# Fitting a minibinder to a bacterial NADH dehydrogenase

This site on a bacterial NADH dehydrogenase mixes loops, strands and helices, with charged side chains beside oily ones. A binder must cover the nonpolar patches while compensating the polar groups it strips of water.

Target sequence: MNFQELAVKRYSVRNFRQIPIPKAIIDQILMAGNAAPTAHNNQPQKVIVVHSPQGLETLKKCTECHYNAPLAFIVCYDKEKCWERGYDHKHSGDIDASIVATHMMLEASDLGIGSTWIMYFIPEAVRVEFGLPDNVEPVAILIMGYSDAEPSKDHLKRRNLEEYVSYR

Starting binder, 77 residues: MTPEEFEKELKKGSRRARARHKRRSKGMSKKDAAKELVKDPRKVFKRAFKKYLRSNGLSEGPDSEEVKKELLKFFTF

The two are predicted to dock like this:
């Protein structure tokens, strides 16, 4: 499958079979995230693999959006390792972690694993329940699993490029 | 009530819960204050969702879990 086909085919899965994801598959997803570019190659990401019954129950305290998925990744960054833009002090961390998470999400899709990206979670709950230091910022929770679900009707709805692309 | 109106209810409730937490957490350890903070967001969601159901002619029950799953699509990618 070429990359454009993969990018169109991936869709947000919100119904999961209750079977575990093999460790070999988890490792492939993690390796895809490891390949992500980051600002100045600082690699500030920290990733928590949530796969045990206890960990998955703990995740439900952090978000309503869990959809009872059998696997999750909490994709974070370390504020102390981010690049900072000198002009306005913007930190790269949200961008770096999002690139990592996007790589993981696309790799999962290429492996036949459904996923959904959760932004609507309680960061303080994640820190408390998963023991994160103050300098570690959770950015995304990727829930994953096998699914027989079909894409929503809106999955392929996209703007015309002319609406947001300009040439200069 | 629409999903957009539901989100506004969540934001309003969350602001009120945050203000209460600041008053109540004075003198608590950071760990204890954080645990109290996470309790309020779950209560805020539950209250807002109950209002959403009633405004759409629905009640809590087995059917409301499917309604919740559909509503939560608004908050996920």
């Amino acid at each position: 499958m070429n990359f454009q086909e993969l990018a169109v085919k991936r869709y947000s899965v919100r119904n999961f079979r209750q079977i575990p994801i093999p460790k070999a598959i988890i490792d492939q997803i993690l390796m895809a995230g490891n390949a992500a570019p980051t600002a100045h190659n600082n690699q500030p990401q920290k990733v928590i693999v949530v796969h045990s019954p206890q960990g998955l129950e703990t995740l439900k305290k952090c978000t309503e959006c869990h959809y009872n998925a059998p696997l999750a990744f909490i994709v974070c960054y370390d504020k102390e390792k981010c690049w900072e833009r000198g002009y306005d002090h913007k930190h790269s961390g949200d961008i770096d972690a999002s690139i990592v998470a996007t790589h993981m999400m696309l790799e999962a899709s290429d492996l036949g694993i459904g996923s959904t990206w959760i932004m609507y979670f309680i960061p303080e709950a994640v820190r408390v329940e998963f023991g994160l230091p103050d300098n570690v910022e959770p950015v995304a929770i990727l829930i994953m699993g096998y699914s027989d679900a079909e894409p929503s009707k809106d999955h392929l709805k996209r703007r015309n490029l002319e609406e947001y692309v300009s040439y200069r | 009530m629409t999903p957009e109106e539901f989100e506004k209810e969540l934001k309003k409730g969350s602001r009120r819960a945050r203000a209460r937490h600041k008053r109540r957490s004075k003198g608590m350890s950071k760990k204890d204050a954080a645990k109290e903070l996470v309790k309020d967001p779950r209560k805020v969601f539950k209250r807002a969702f109950k209002k959403y159901l009633r405004s759409n002619g629905l009640s809590e029950g087995p059917d409301s879990e499917e309604v919740k799953k559909e509503l939560l699509k608004f908050f996920t990618f």

All structures and binding effects here are computed rather than measured. The starting binder has no reliable pose, and each candidate modifies the running best.

## R42E/L72N

The R42E/L72N variant is predicted to lose strength against the starting design. It reverses a charge in the binder's second helix and makes a third-helix leucine polar. Neither sequence docks convincingly, so contacts cannot explain the decline.

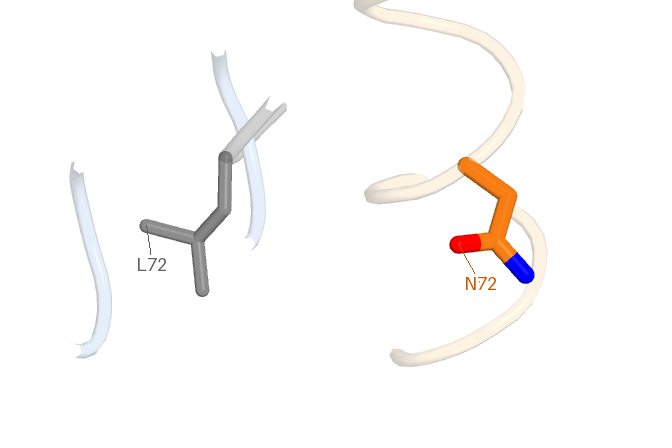
L72N, with the old binder laid onto the new pose and no target residue near enough to draw; close-ups show old side chains gray, new ones orange and target residues blue. In every panel, a dashed line is a polar contact in that particular model; a bond that most other predictions lack is treated as absent in the text.

## K69F/T76N

The K69F/T76N variant is predicted to bind more strongly and becomes the running best. A credible pose appears. In the third helix, Phe69 lies against the target's His66 and Tyr67, its backbone hydrogen-bonding to Tyr67. In the tail, Asn76 touches target Ile118 and hydrogen-bonds to the backbone of Met119 and Tyr120. Ring packing and amide bonding could both help anchor the binder.

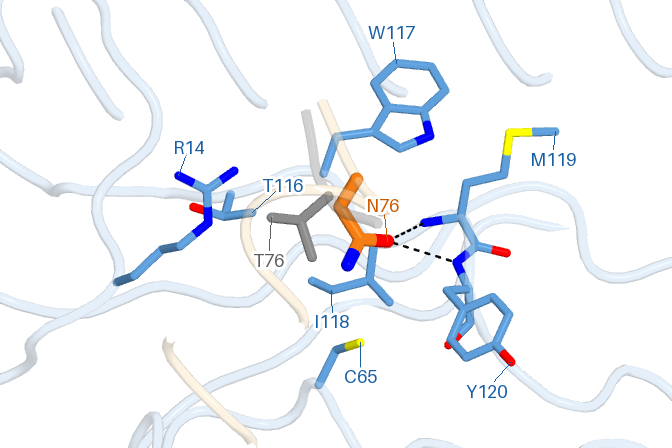
T76N among target residues including Ile118, Met119 and Tyr120.

## R42Q/F77Y

With R42Q/F77Y, predicted affinity rises, and both substitutions carry forward. Gln42 keeps arginine's hydrogen bond to the backbone of target Lys61 but gives up a salt bridge to Glu129. The terminal Tyr77, like phenylalanine, rests on target Trp117 and Met119. Elsewhere, the binder's Lys73 backbone gains a bond to target Arg14, while its Ala34 withdraws from Glu124. These shifts do not clearly explain the gain.

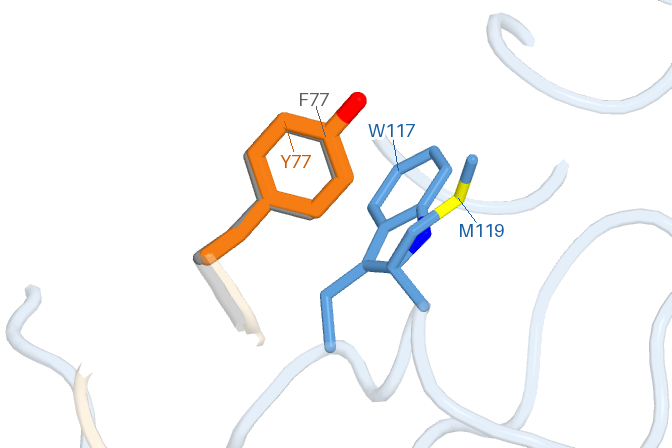
F77Y beside target Trp117 and Met119.

## L37F/L72P

The sequence containing L37F/L72P is predicted to bind far more loosely, with no dependable pose. Leu37 had packed against target Glu124, and Leu72 against Glu64, Cys65 and Tyr120. Proline may disrupt the third helix, though the larger ring at 37 could also contribute.

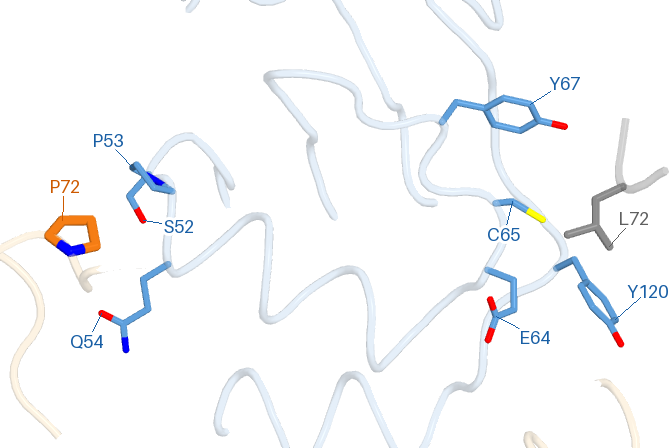
L72P laid onto the earlier pose, near target Glu64, Cys65 and Tyr120.

## A34Y/F75W

Once A34Y/F75W is made, the modelled interaction is severely undermined and the pose becomes uncertain. Ala34, in the second helix, had only grazed target Glu124, while Phe75, in the tail, lay against Tyr120. Both side chains grow, but nothing shows whether either is unsuitable alone.

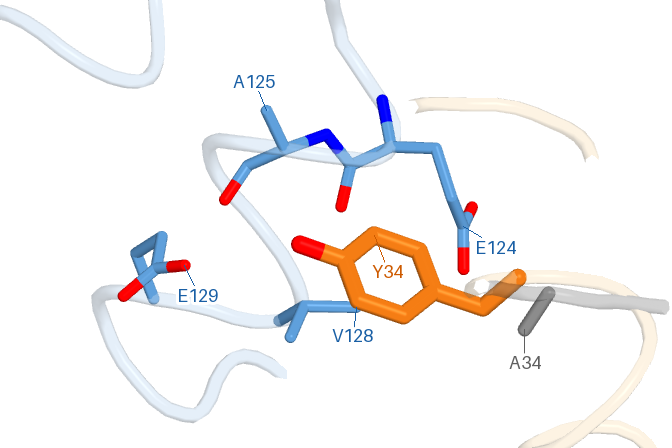
A34Y laid onto the earlier pose, near target Glu124, Ala125, Val128 and Glu129.

## K73R/F75E

The K73R/F75E interaction loses much of its computed strength, along with any reliable pose. Lys73 had packed on target Arg14 and bonded through its backbone to Arg14 and Tyr67. Arginine preserves its charge, so the likelier problem is replacing Phe75 with a carboxylate beside target Tyr120.

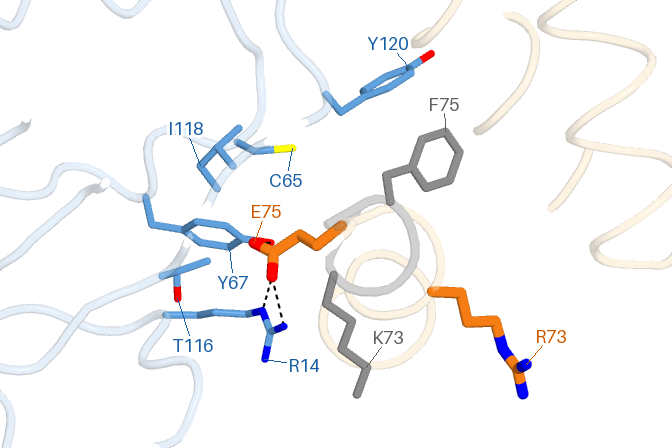
K73R and F75E near target Arg14, Tyr67 and Tyr120.

## Q42R/F69R

The Q42R/F69R variant is expected to bind far less strongly, and it finds no settled placement. Arg42 was already compatible with docking, bonding to target Lys61 as glutamine does. Suspicion therefore falls on losing the Phe69 ring that covered target His66, Tyr67 and Asn68.

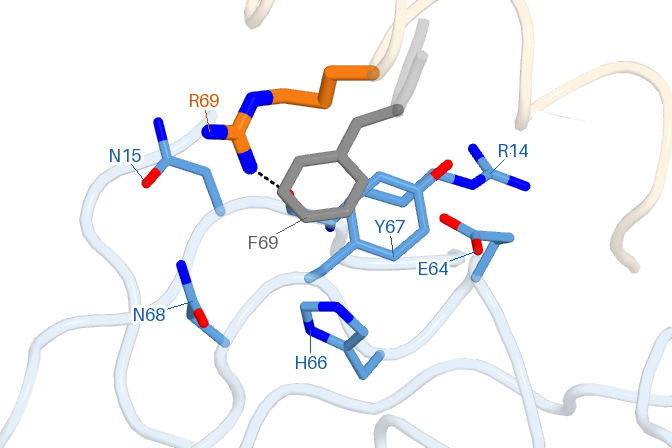
F69R near target His66, Tyr67 and Asn68.

## F45K/E65D

Predicted affinity for F45K/E65D sinks far below the running best, and docking becomes unreliable. Phe45, in the second helix, had packed on target Glu64 and Tyr120, and Glu65, in the third, had hydrogen-bonded to Asn68. Lysine may be costly to bury, and aspartate may be too short for that bond.

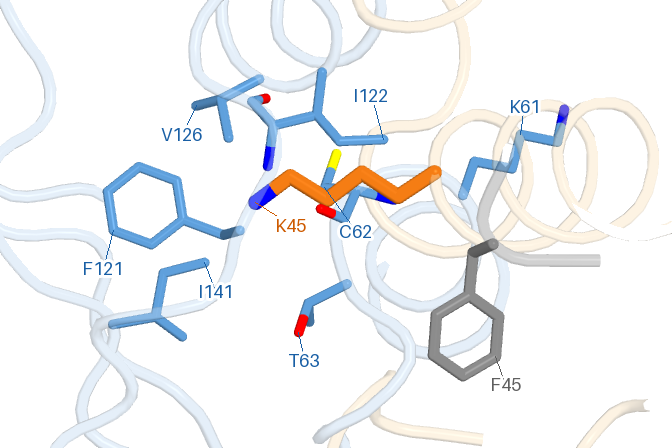
F45K laid onto the earlier pose, near target Lys61, Cys62, Thr63 and Ile122.

## P41Y/F75W

The sequence containing P41Y/F75W is expected to bind more tightly and becomes the running best. Tyr41 inherits proline's contact with target Ile122, and Trp75 stays on Tyr120. Larger rings may bury more surface, and removing proline may regularize the second helix. The binder's Lys30 gains a salt bridge to target Asp134, and Lys35 replaces Val38 against target Val128, while Leu72 leaves Tyr120. Tryptophan at 75 evidently can fit, despite the A34Y/F75W result.

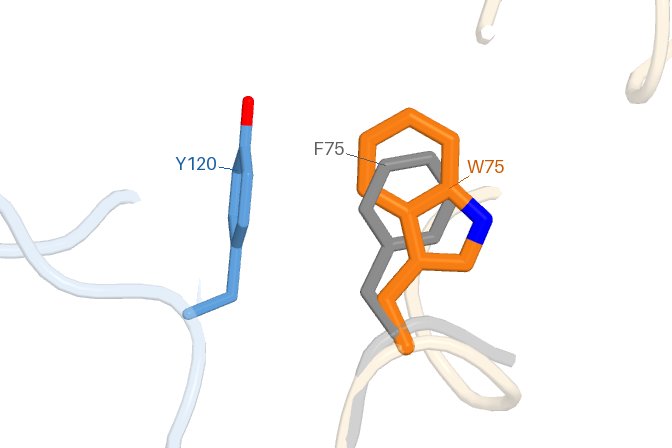
F75W beside target Tyr120.

## K30Q/K68E

With K30Q/K68E, the modelled interaction weakens. Gln30 only brushes target Asp134, and the binder's Glu68 still packs against target Glu64 but now puts like charges together. Both lysine salt bridges disappear, which plausibly accounts for the loss.

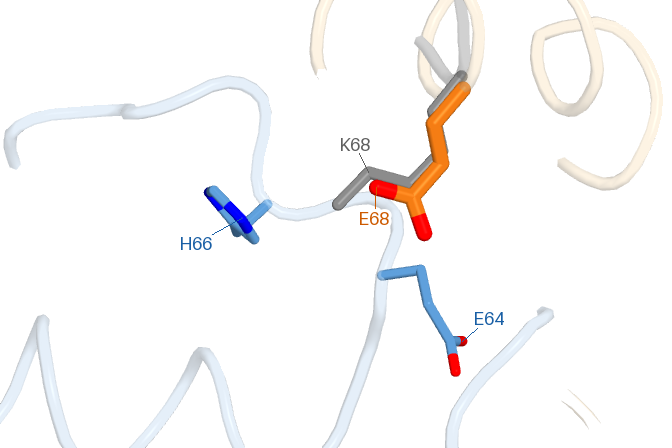
K68E near target Glu64 and His66.

## F69K/N76T

The F69K/N76T interaction, restoring two starting residues, is predicted to lose considerable strength. Lys69 retains target Tyr67 but abandons His66 and Asn68. Thr76 bonds to target Arg14 instead of the Met119 and Tyr120 backbone, and exchanges packing on Ile118 for Thr116. The binder also loses its Glu65 bond to Asn68 and its Lys68 packing on Glu64, suggesting a broader loosening.

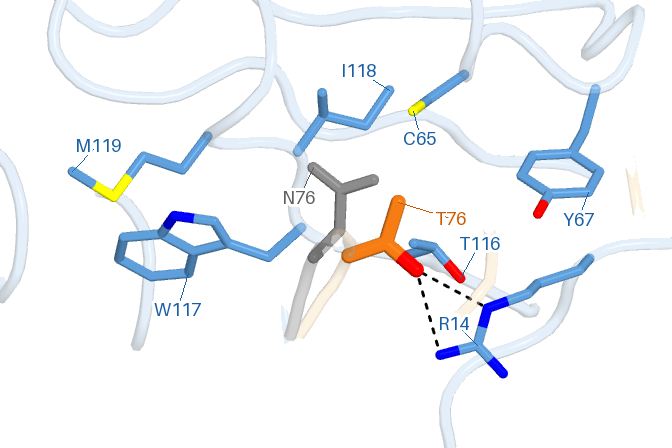
N76T near target Arg14, Thr116, Ile118 and Met119.

## L72M/K73V

The L72M/K73V variant is predicted to bind much less strongly. Met72 preserves leucine's contacts with target Glu64 and Cys65. Val73 stays on target Arg14 but loses the backbone bond to Tyr67. The binder's Glu65 and Tyr77 also lose bonds, to target Asn68 and Arg14 respectively. Valine, branched and a poor helix former, may distort this end of the helix.

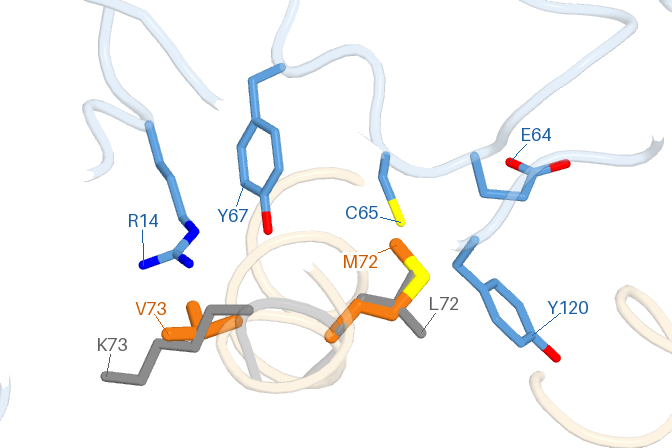
L72M and K73V near target Arg14, Glu64, Cys65 and Tyr67.

## A34K/F45L

The A34K/F45L variant's computed affinity falls below the running best. Where alanine skimmed target Val128, Lys34 forms a salt bridge with Asp134, and Leu45 still meets target Glu64. Perhaps leucine covers less surface than phenylalanine, while the new bridge adds little at an aspartate already paired with the binder's Lys30.

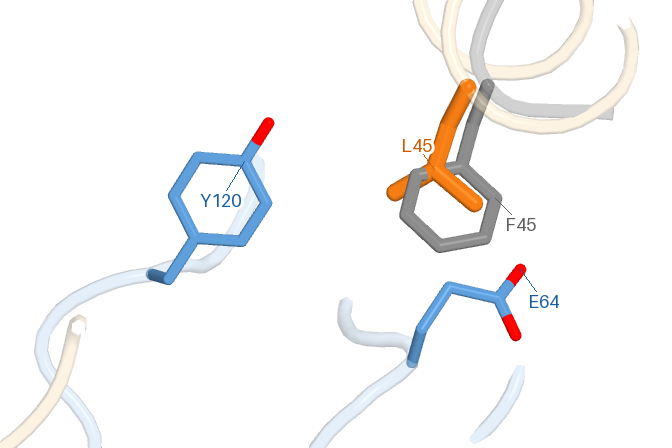
F45L near target Glu64 and Tyr120.

## K12R/A34Y

The sequence containing K12R/A34Y is predicted to bind more tightly, and both substitutions are kept. Position 12, in the first helix, has no lasting target contact before or after. Tyr34 spreads across target Glu124, Arg127 and Val128, making it the likelier contributor. The binder's Arg18 gains a salt bridge to Glu124, though Tyr77 loses its bond to target Arg14. A34Y previously fared poorly alongside F75W with Pro41 present, so context seems to matter.

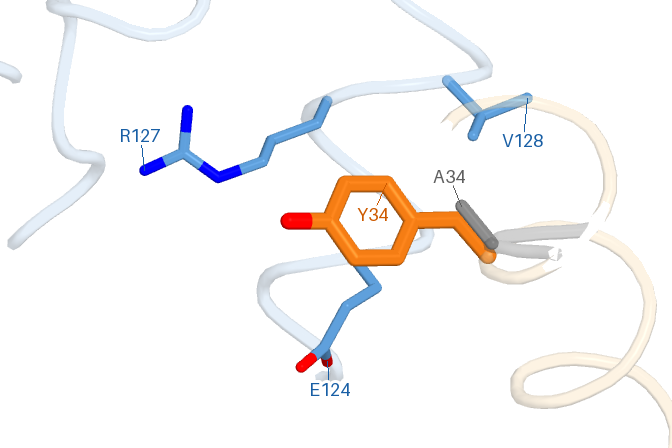
A34Y beside target Glu124, Arg127 and Val128.

## K31L/N76T

Once K31L/N76T is made, the predicted interaction is badly undermined. Leu31 packs on target Val128, which lysine scarcely reached, and the binder's Tyr77 regains its bond to Arg14. But Thr76 again trades the target's Met119 and Tyr120 backbone and Ile118 for Arg14 and Thr116. Two large losses sharing this substitution suggest that asparagine's longer amide is important.

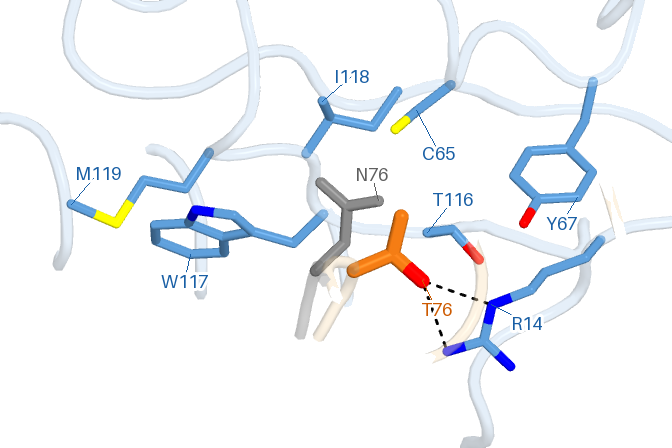
N76T with target Arg14, Thr116, Ile118 and Met119.

## L10Y/Y77Q

The L10Y/Y77Q interaction loses much of its computed strength. Position 10 gives up a marginal contact with target Tyr120, which the binder's Glu7 now hydrogen-bonds. Gln77 retains its backbone bonds to target Ser12 and Trp117 but no longer packs on Trp117 and Met119, suggesting that those bonds cannot substitute for the ring.

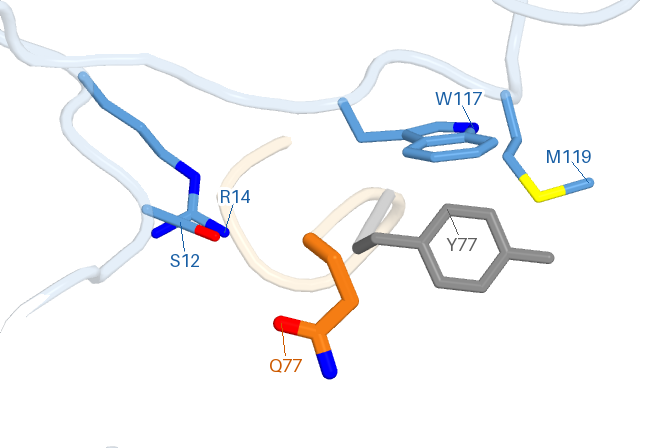
Y77Q near target Ser12, Arg14, Trp117 and Met119.

## The final design

The best design is the K12R/A34Y candidate, carrying K12R/A34Y/P41Y/R42Q/K69F/F75W/T76N/F77Y. It has a confidently modelled interface and is predicted to bind far more strongly than the start.

Final sequence: MTPEEFEKELKRGSRRARARHKRRSKGMSKKDAYKELVKDYQKVFKRAFKKYLRSNGLSEGPDSEEVKFELLKFWNY

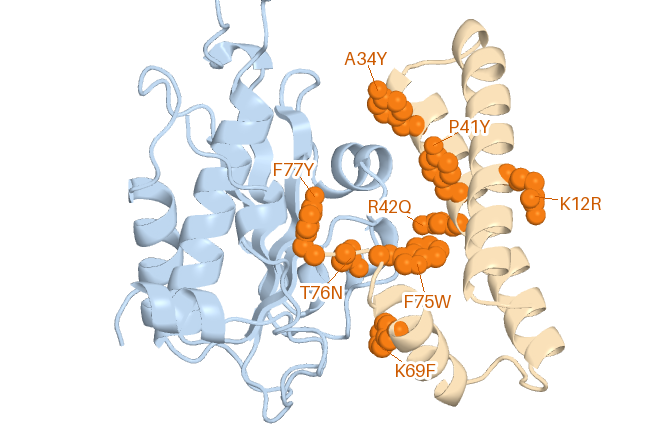
The final complex, with the target pale blue, the binder pale orange and side chains that differ from the start as orange spheres.

## What this target wants

Because substitutions came in pairs, individual preferences remain inferences. In the binder's tail, the predictions favor Asn76 bonding to the target's Met119 and Tyr120 backbone, flanked by aromatics: Trp75 on Tyr120, and Tyr77 on Trp117 and Met119.

In the third helix, they favor Phe69 over target His66 to Asn68, Leu72 against Glu64 and Cys65, Lys73 beside Arg14, and Glu65 reaching Asn68. The second helix offers rings at 34, 41 and 45 to target Val128, Ile122 and Glu64 respectively, with Gln42 bonding to the Lys61 backbone. Binder Arg18, Lys30 and Lys68 complement the target's acidic Glu124, Asp134 and Glu64.

The predictions argue against threonine at 76, losing the ring at 77, charges at 45, 69 or 75, an acid at 68, and proline at 72 or valine at 73. An added salt bridge or hydrophobic contact elsewhere does not appear to repay the loss of these anchors.